User: The target is a bacterial protein annotated as "ATP-dependent DNA ligase family profile domain-containing protein", possibly just one domain of it.

Target sequence: MARKQQARPSGYVLFDVVYEDGTQTSNRKVPATELGGLDGDAPARTIIEDQDQKIAEMSGNRRSRIKSLARAGKAKVKAAS

Starting nanobody, numbered sequentially along the chain like the target: QVQLVESGGGLVQAGGSLRLSCAASGRLSETSVSGWFRQAPGKEREFVAVVDSRYGPPDYAHSVKGRFTISRDNAKNTVYLQMNSLKPEDTAVYYCAVRLRLSPGDPEFYWGQGTQVTVSS

Reply: Every structure and outcome here is computed rather than measured, so any statement about binding is a prediction.

User: The first trial puts asparagine in place of the binder's Asp59, in CDR2. What happens?

Reply: Asp59 hydrogen-bonds to the target's Asn61. The variant ranks far lower, with no reliable placement on the target, so the starting design remains the incumbent. Asparagine keeps the size but drops the charge, which suggests that the carboxylate matters.

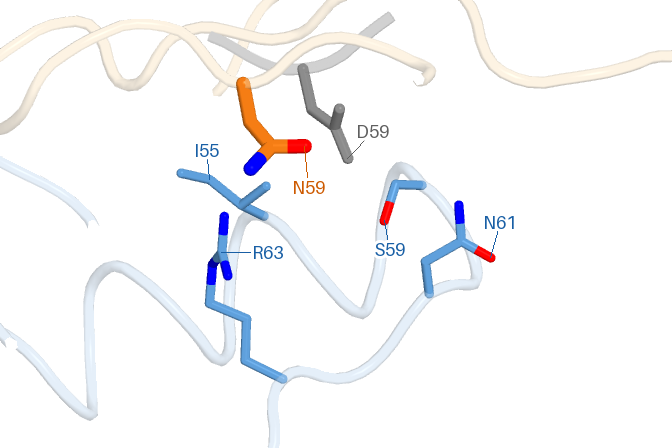
Asparagine in place of binder Asp59 near target Ile55, Ser59, Asn61 and Arg63, with the old side chain gray, the new one orange and the target blue. Here and below, any dashes link polar atoms that lie close in one sampled model; only those that persist from model to model count as bonds in the text.

User: What about leucine in place of Asp59?

Reply: Leucine's side chain cannot make that hydrogen bond to target Asn61. The predicted effect is negative, and the mutation is dropped. The binding mode is again uncertain. Both replacements lack the acid, a plausible common cause.

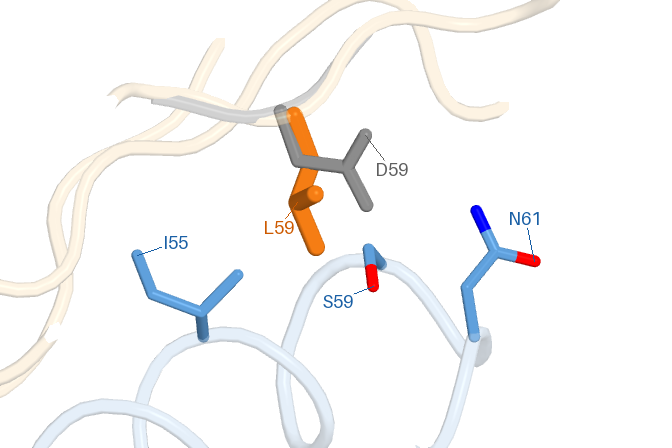
Leucine in place of binder Asp59, overlaid on the earlier pose beside target Ile55, Ser59 and Asn61.

User: And tryptophan in place of the binder's Pro57, also in CDR2?

Reply: The proline has no consistent contact with the target. This variant ranks higher and becomes the incumbent. Trp57 rests against target Thr25 and Arg28, and the pose shifts, bringing binder Tyr55 onto target Ile47 and binder Asp59 onto target Ile55. The large ring probably helps by reaching a strand surface that proline leaves unused.

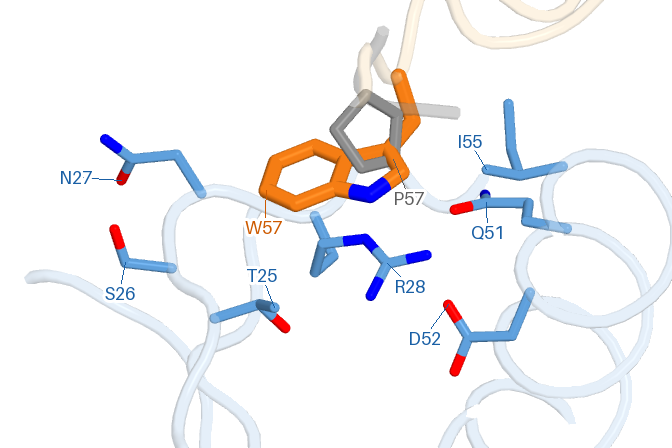
Tryptophan in place of binder Pro57, with target Thr25, Arg28 and Ile55 among the residues shown.

User: How does phenylalanine fare in place of the binder's Gly35, in CDR1?

Reply: Gly35 only grazes the target's Met58. The mutation is predicted to be highly damaging and is discarded. No dependable complex emerges. Binder Val33, Phe37, Phe47, Val50 and Phe109 already surround that methionine, so a ring may take the space it needs.

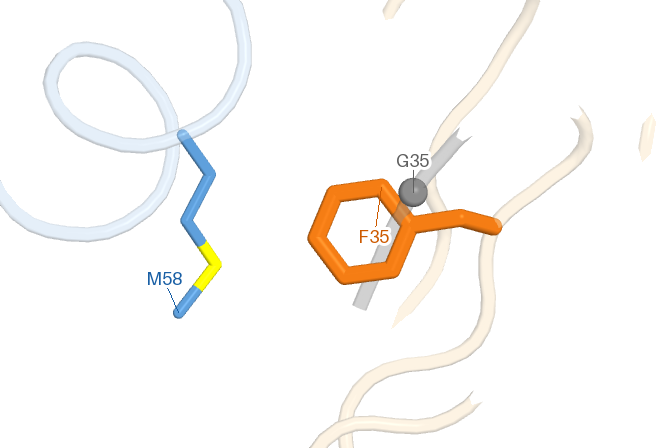
Phenylalanine in place of binder Gly35, next to target Met58.

User: Next is methionine in place of the binder's Val50, in CDR2.

Reply: Val50 sits against Ile55 and Met58 on the target's helix. The variant ranks far below the incumbent, so valine stays. Its position on the target is unresolved. Both side chains are hydrophobic, which points to shape: the longer methionine may overfill a snug site.

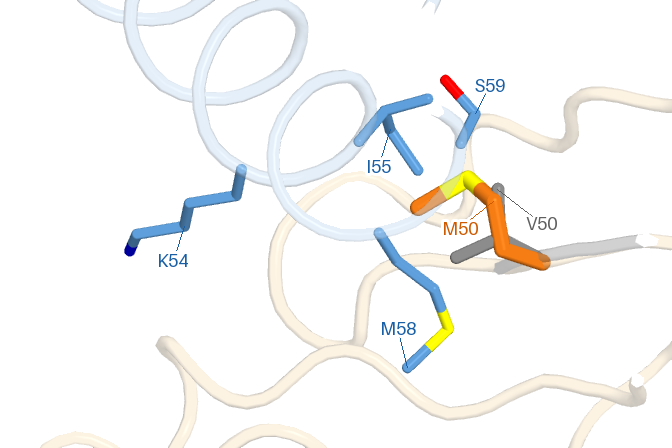
Methionine in place of binder Val50, overlaid on the earlier pose with target Lys54, Ile55, Met58 and Ser59.

User: What does lysine do in place of the binder's Tyr55, in CDR2?

Reply: In the incumbent, that tyrosine lies against target Pro31, Ile47 and Gln51. The predicted effect is strongly negative, and lysine is not kept. There is no trustworthy pose to inspect, but a flexible, charged chain is probably a poor substitute for a ring on this largely nonpolar patch.

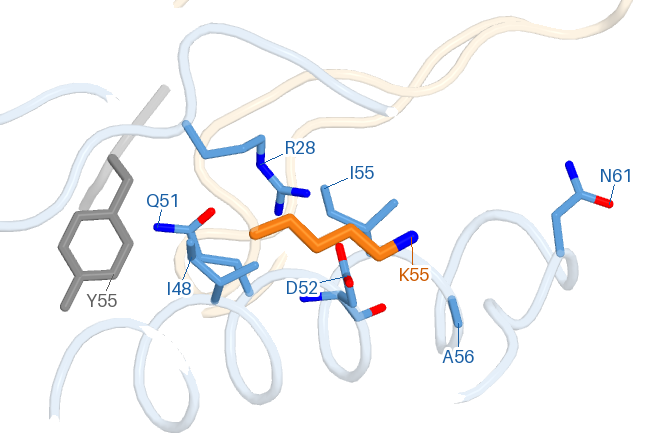
Lysine in place of binder Tyr55, overlaid on the earlier pose with target Arg28, Gln51 and Ile55.

User: And arginine in place of Tyr55?

Reply: The same contacts with target Pro31, Ile47 and Gln51 are at stake. Arginine also ranks far lower, leaving the incumbent unchanged. The binder finds no clear orientation. A flat guanidinium group apparently cannot stand in for the ring, and the target's nearby Lys29 may repel either cation.

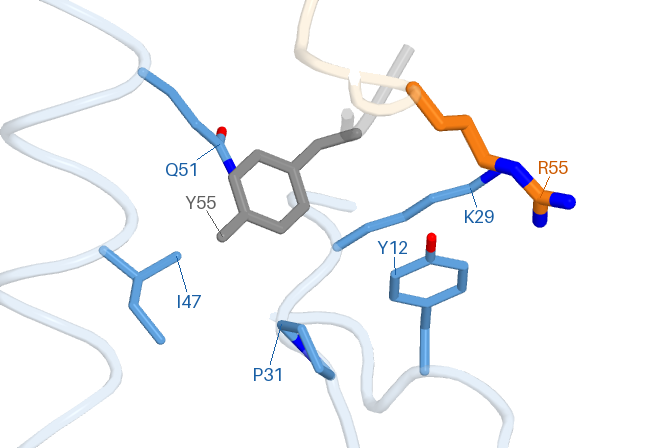
Arginine in place of binder Tyr55, overlaid on the earlier pose with target Tyr12, Lys29, Pro31, Ile47 and Gln51.

User: In CDR3, what about tryptophan in place of the binder's Arg99?

Reply: Arg99 lies along the target's Glu57 and forms a salt bridge with it. This mutation is predicted to be damaging, so arginine remains. Trp99 touches target Lys54 and Glu57, but the bridge is gone, and the ring's contact seemingly does not make up for it.

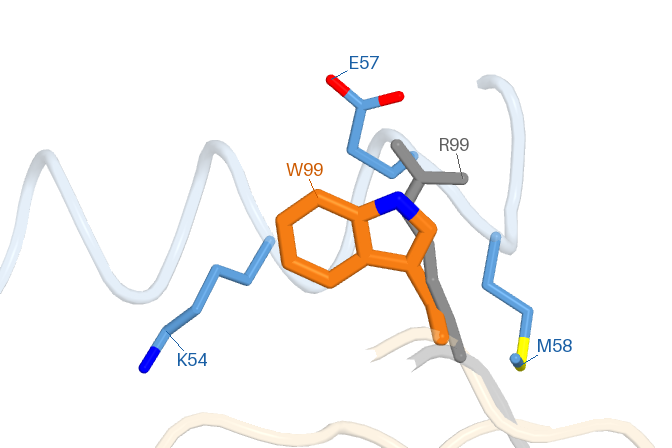
Tryptophan in place of binder Arg99, facing target Lys54, Glu57 and Met58.

User: Now a combination in the binder: tryptophan in place of Val33, leucine in place of Arg54 and glutamine in place of Trp57.

Reply: Val33 contacts target Lys54 and Met58, Arg54 has no regular partner, and Trp57 covers target Thr25 and Arg28. Together the mutations rank far lower, and none is carried forward. No convincing pose results. Crowding near target Met58 or the loss of the ring at 57 could contribute, but the trial cannot separate the causes.

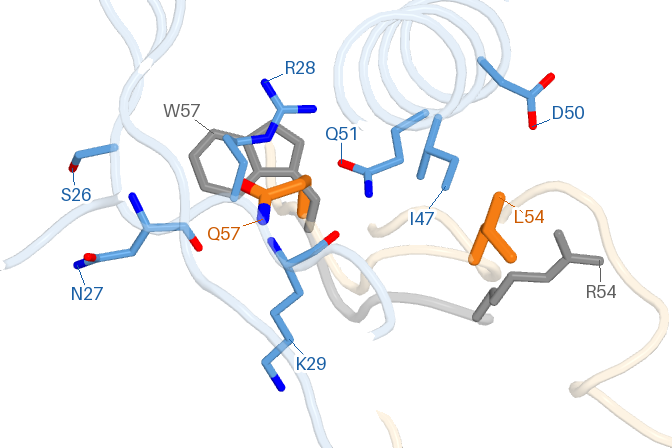
Glutamine in place of binder Trp57 and leucine in place of binder Arg54, overlaid on the earlier pose with target Arg28, Lys29, Ile47 and Gln51.

User: What happens with phenylalanine in place of the binder's Tyr55?

Reply: This removes only the hydroxyl from the ring touching target Pro31, Ile47 and Gln51. It is predicted to be advantageous, giving a new incumbent. Phe55 keeps those contacts and adds target Lys29. Set beside the lysine and arginine results, this suggests that the patch favors an uncharged ring and has no need for the hydroxyl.

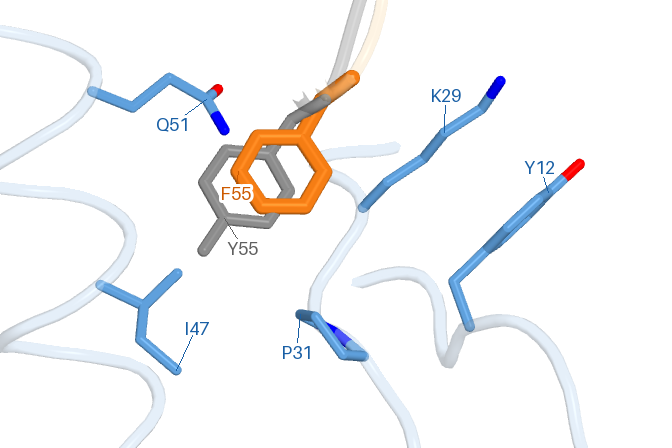
Phenylalanine in place of binder Tyr55, among target Tyr12, Lys29, Pro31, Ile47 and Gln51.

User: How about serine in place of Glu30, leucine in place of Asp52 and threonine in place of Pro58, all in the binder?

Reply: Glu30, in CDR1, and Pro58, in CDR2, have no lasting target contact, while Asp52, also in CDR2, just brushes target Gln51 and Ile55. The predicted effect is positive, and all three join the incumbent. Leu52 settles against target Gln51, Lys54 and Ile55. Binder Thr58 lightly touches that isoleucine, binder Trp57 now reaches it too, and Ser30 makes no steady contact. Better hydrophobic coverage of the helix is a plausible reason, though no single mutation can be credited.

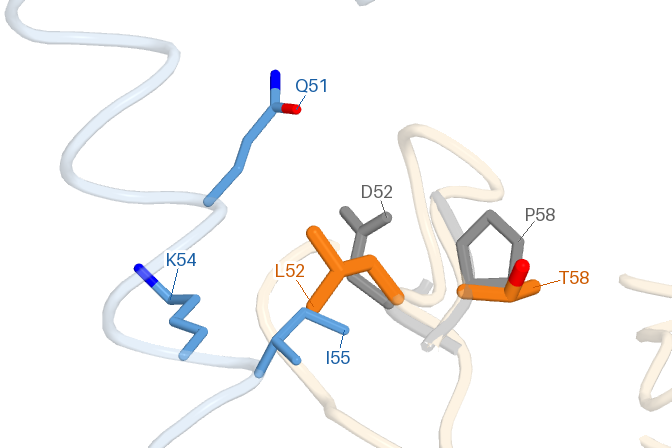
Leucine in place of binder Asp52 and threonine in place of binder Pro58, beside target Gln51, Lys54 and Ile55.

User: What about arginine in place of the binder's Leu52?

Reply: The leucine covers target Gln51, Lys54 and Ile55. Arginine is predicted to be very damaging and is set aside. The docking becomes uncertain, perhaps because a long cation now faces both the hydrophobic isoleucine and the positive lysine.

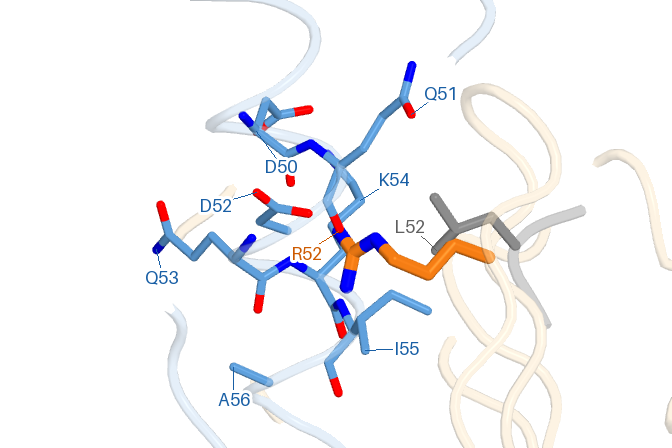
Arginine in place of binder Leu52, overlaid on the earlier pose along target Asp50 to Ala56.

User: And lysine in place of Leu52?

Reply: It replaces the same contact with target Gln51, Lys54 and Ile55. The variant ranks much lower, and leucine stays. Again no pose is credible. Since the slimmer cation fares poorly too, charge or length seems a likelier problem than arginine's broad tip.

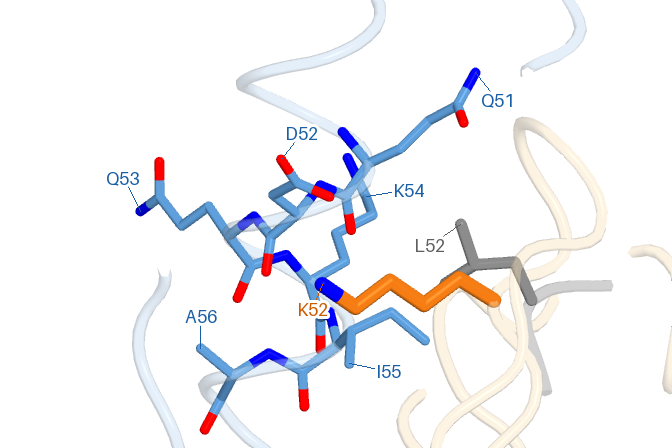
Lysine in place of binder Leu52, overlaid on the earlier pose along target Gln51 to Ala56.

User: What does tryptophan do in place of the binder's Ala97, in CDR3?

Reply: Ala97 makes only glancing contact with target Met58. The predicted effect is sharply negative, so the incumbent stands. The complex cannot be placed with confidence. As at binder position 35, a small residue beside this methionine may be providing room that a ring would fill.

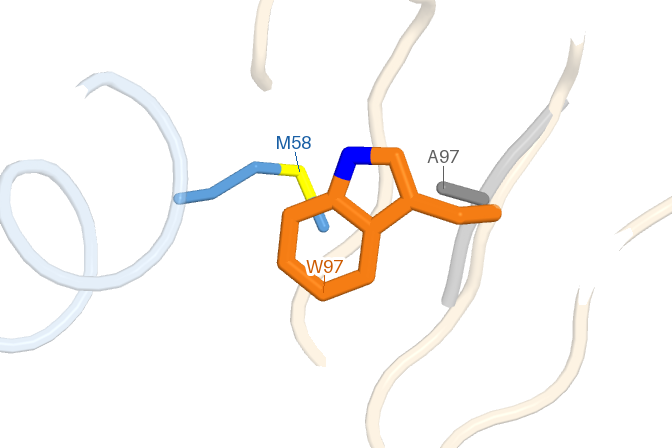
Tryptophan in place of binder Ala97, overlaid on the earlier pose next to target Met58.

User: Next, the binder takes leucine in place of Gly35, threonine in place of Phe55 and isoleucine in place of Phe109.

Reply: Gly35 skims target Met58, and Phe109, in CDR3, presses against it. Phe55 by now contacts target Tyr12, Lys29, Pro31 and Gln51. The combination ranks far lower and is dropped, with no well-defined binding mode. Added bulk at 35 and a lost ring at 55 both echo earlier setbacks, but individual shares are unknown.

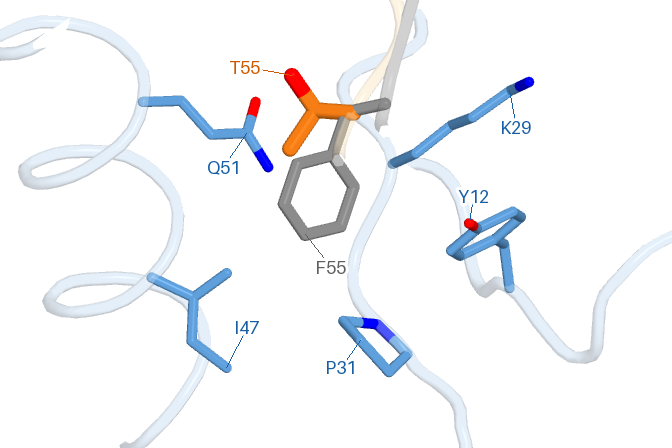
Threonine in place of binder Phe55, overlaid on the earlier pose with target Tyr12, Lys29, Pro31, Ile47 and Gln51.

User: What about glutamate in place of the binder's Trp57?

Reply: The tryptophan leans on target Thr25, Arg28 and Ile55. This variant ranks higher and takes over as incumbent. The binder's new Glu57 gives up target Thr25, still touches Ile55, and forms salt bridges with Arg28 and Arg63. Target Arg63, in a loop, also gains a backbone hydrogen bond with binder Thr58 and a salt bridge with binder Asp59. Tryptophan probably improves on proline by offering contact, whereas glutamate also complements the charge of this basic site.

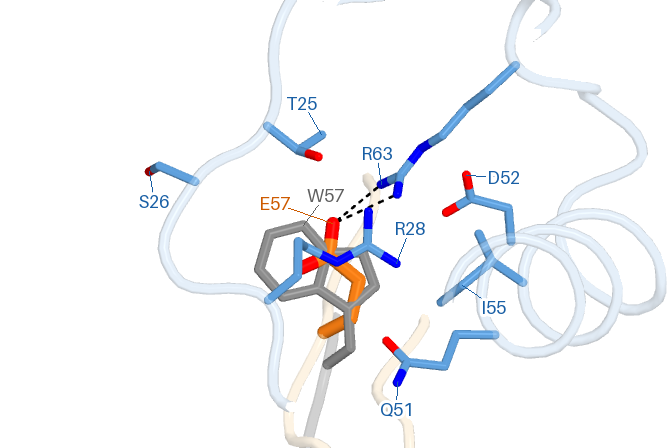
Glutamate in place of binder Trp57, with target Thr25, Arg28, Ile55 and Arg63.

User: How does the binder fare with tyrosine in place of Phe55, isoleucine in place of Arg99 and arginine in place of Phe109?

Reply: Phe55 touches target Tyr12, Lys29, Pro31 and Gln51, Arg99 pairs with target Glu57, and Phe109 contacts target Met58. The set is predicted to be tolerated, ranking about level, and the incumbent is retained. Tyr55 keeps the same partners. Ile99 meets target Glu57 and Met58 without a salt bridge, while Arg109 hydrogen-bonds to the backbone of that glutamate. Binder Leu52 and Ala97 pick up contact with target Lys54 and Met58, respectively. Gains may offset losses, so no single mutation is shown to be neutral.

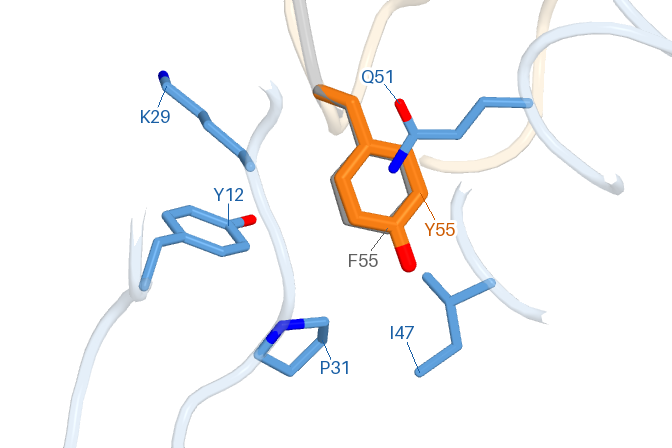
Tyrosine in place of binder Phe55, among target Tyr12, Lys29, Pro31, Ile47 and Gln51.

User: What does asparagine in place of the binder's Asp59 do in this background?

Reply: Asp59 now touches target Ile55 and forms a salt bridge with target Arg63. The predicted effect is negative, though milder than in the starting design, and aspartate stays. Asn59 keeps the isoleucine contact but loses the bridge, and binder Glu57 no longer rests against Arg63. The two acids appear to hold that arginine together.

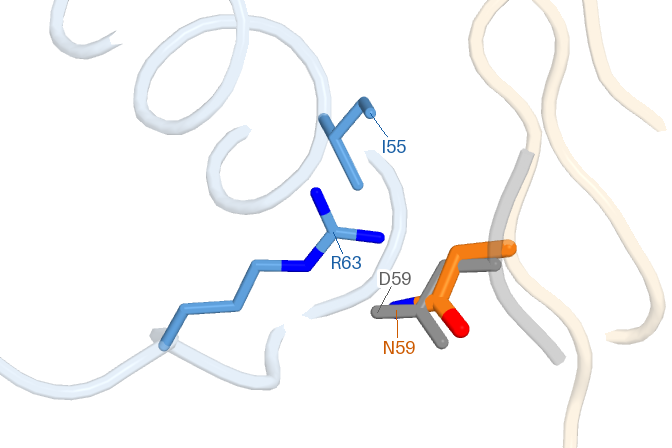
Asparagine in place of binder Asp59, beside target Ile55 and Arg63.

User: And lysine in place of the binder's Arg99?

Reply: Arg99 both lies against target Glu57 and pairs with its charge. The ranking is essentially unchanged, so the incumbent keeps arginine. Lys99 preserves the salt bridge with less side-chain contact. Given the tryptophan result, charge probably matters more than exact shape, although the isoleucine combination suggests that other changes can compensate for its loss.

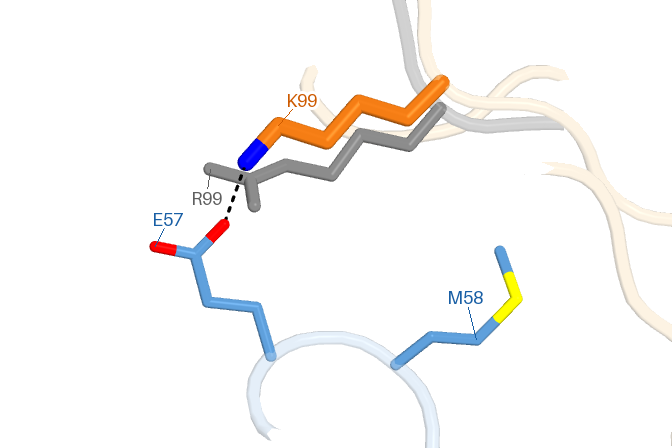
Lysine in place of binder Arg99, facing target Glu57 and Met58.

User: Which design is best overall?

Reply: It is the incumbent with serine in place of Glu30, leucine in place of Asp52, phenylalanine in place of Tyr55, glutamate in place of Pro57 and threonine in place of Pro58. It ranks far higher than the start, and its interface is predicted with confidence.

Final sequence: QVQLVESGGGLVQAGGSLRLSCAASGRLSSTSVSGWFRQAPGKEREFVAVVLSRFGETDYAHSVKGRFTISRDNAKNTVYLQMNSLKPEDTAVYYCAVRLRLSPGDPEFYWGQGTQVTVSS

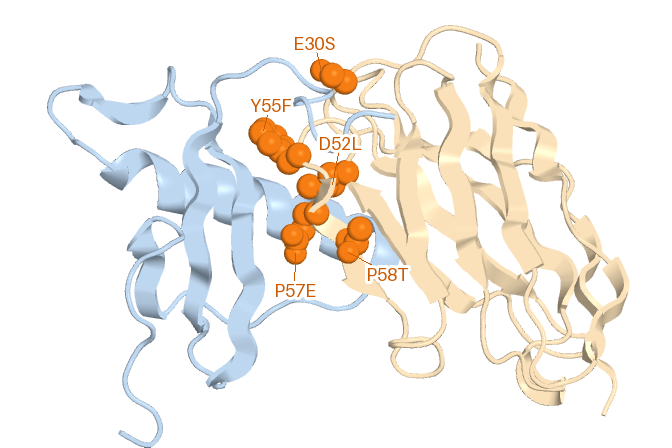
The whole final complex, with the target pale blue, the binder pale orange and the side chains that differ from the start as orange spheres.

User: What does this target want from a binder?

Reply: The predictions favor a close hydrophobic fit around the target's helical Ile55 and Met58. Binder Val33, Phe37, Phe47, Val50 and Phe109 enclose the methionine, while Val50 and Leu52 cover the isoleucine. Positions 35 and 97 do best left small. At binder position 55 they favor an uncharged ring, preferably phenylalanine, against target Tyr12, Lys29, Pro31 and Gln51.

Around that core, they favor complementary charges: acids at binder positions 57 and 59 for target Arg28 and Arg63, and arginine or lysine at binder position 99 for target Glu57.

They disfavor extra bulk around target Met58 and, in the binder, positive charge at 52 or 55, tryptophan at 99 and loss of the acid at 59.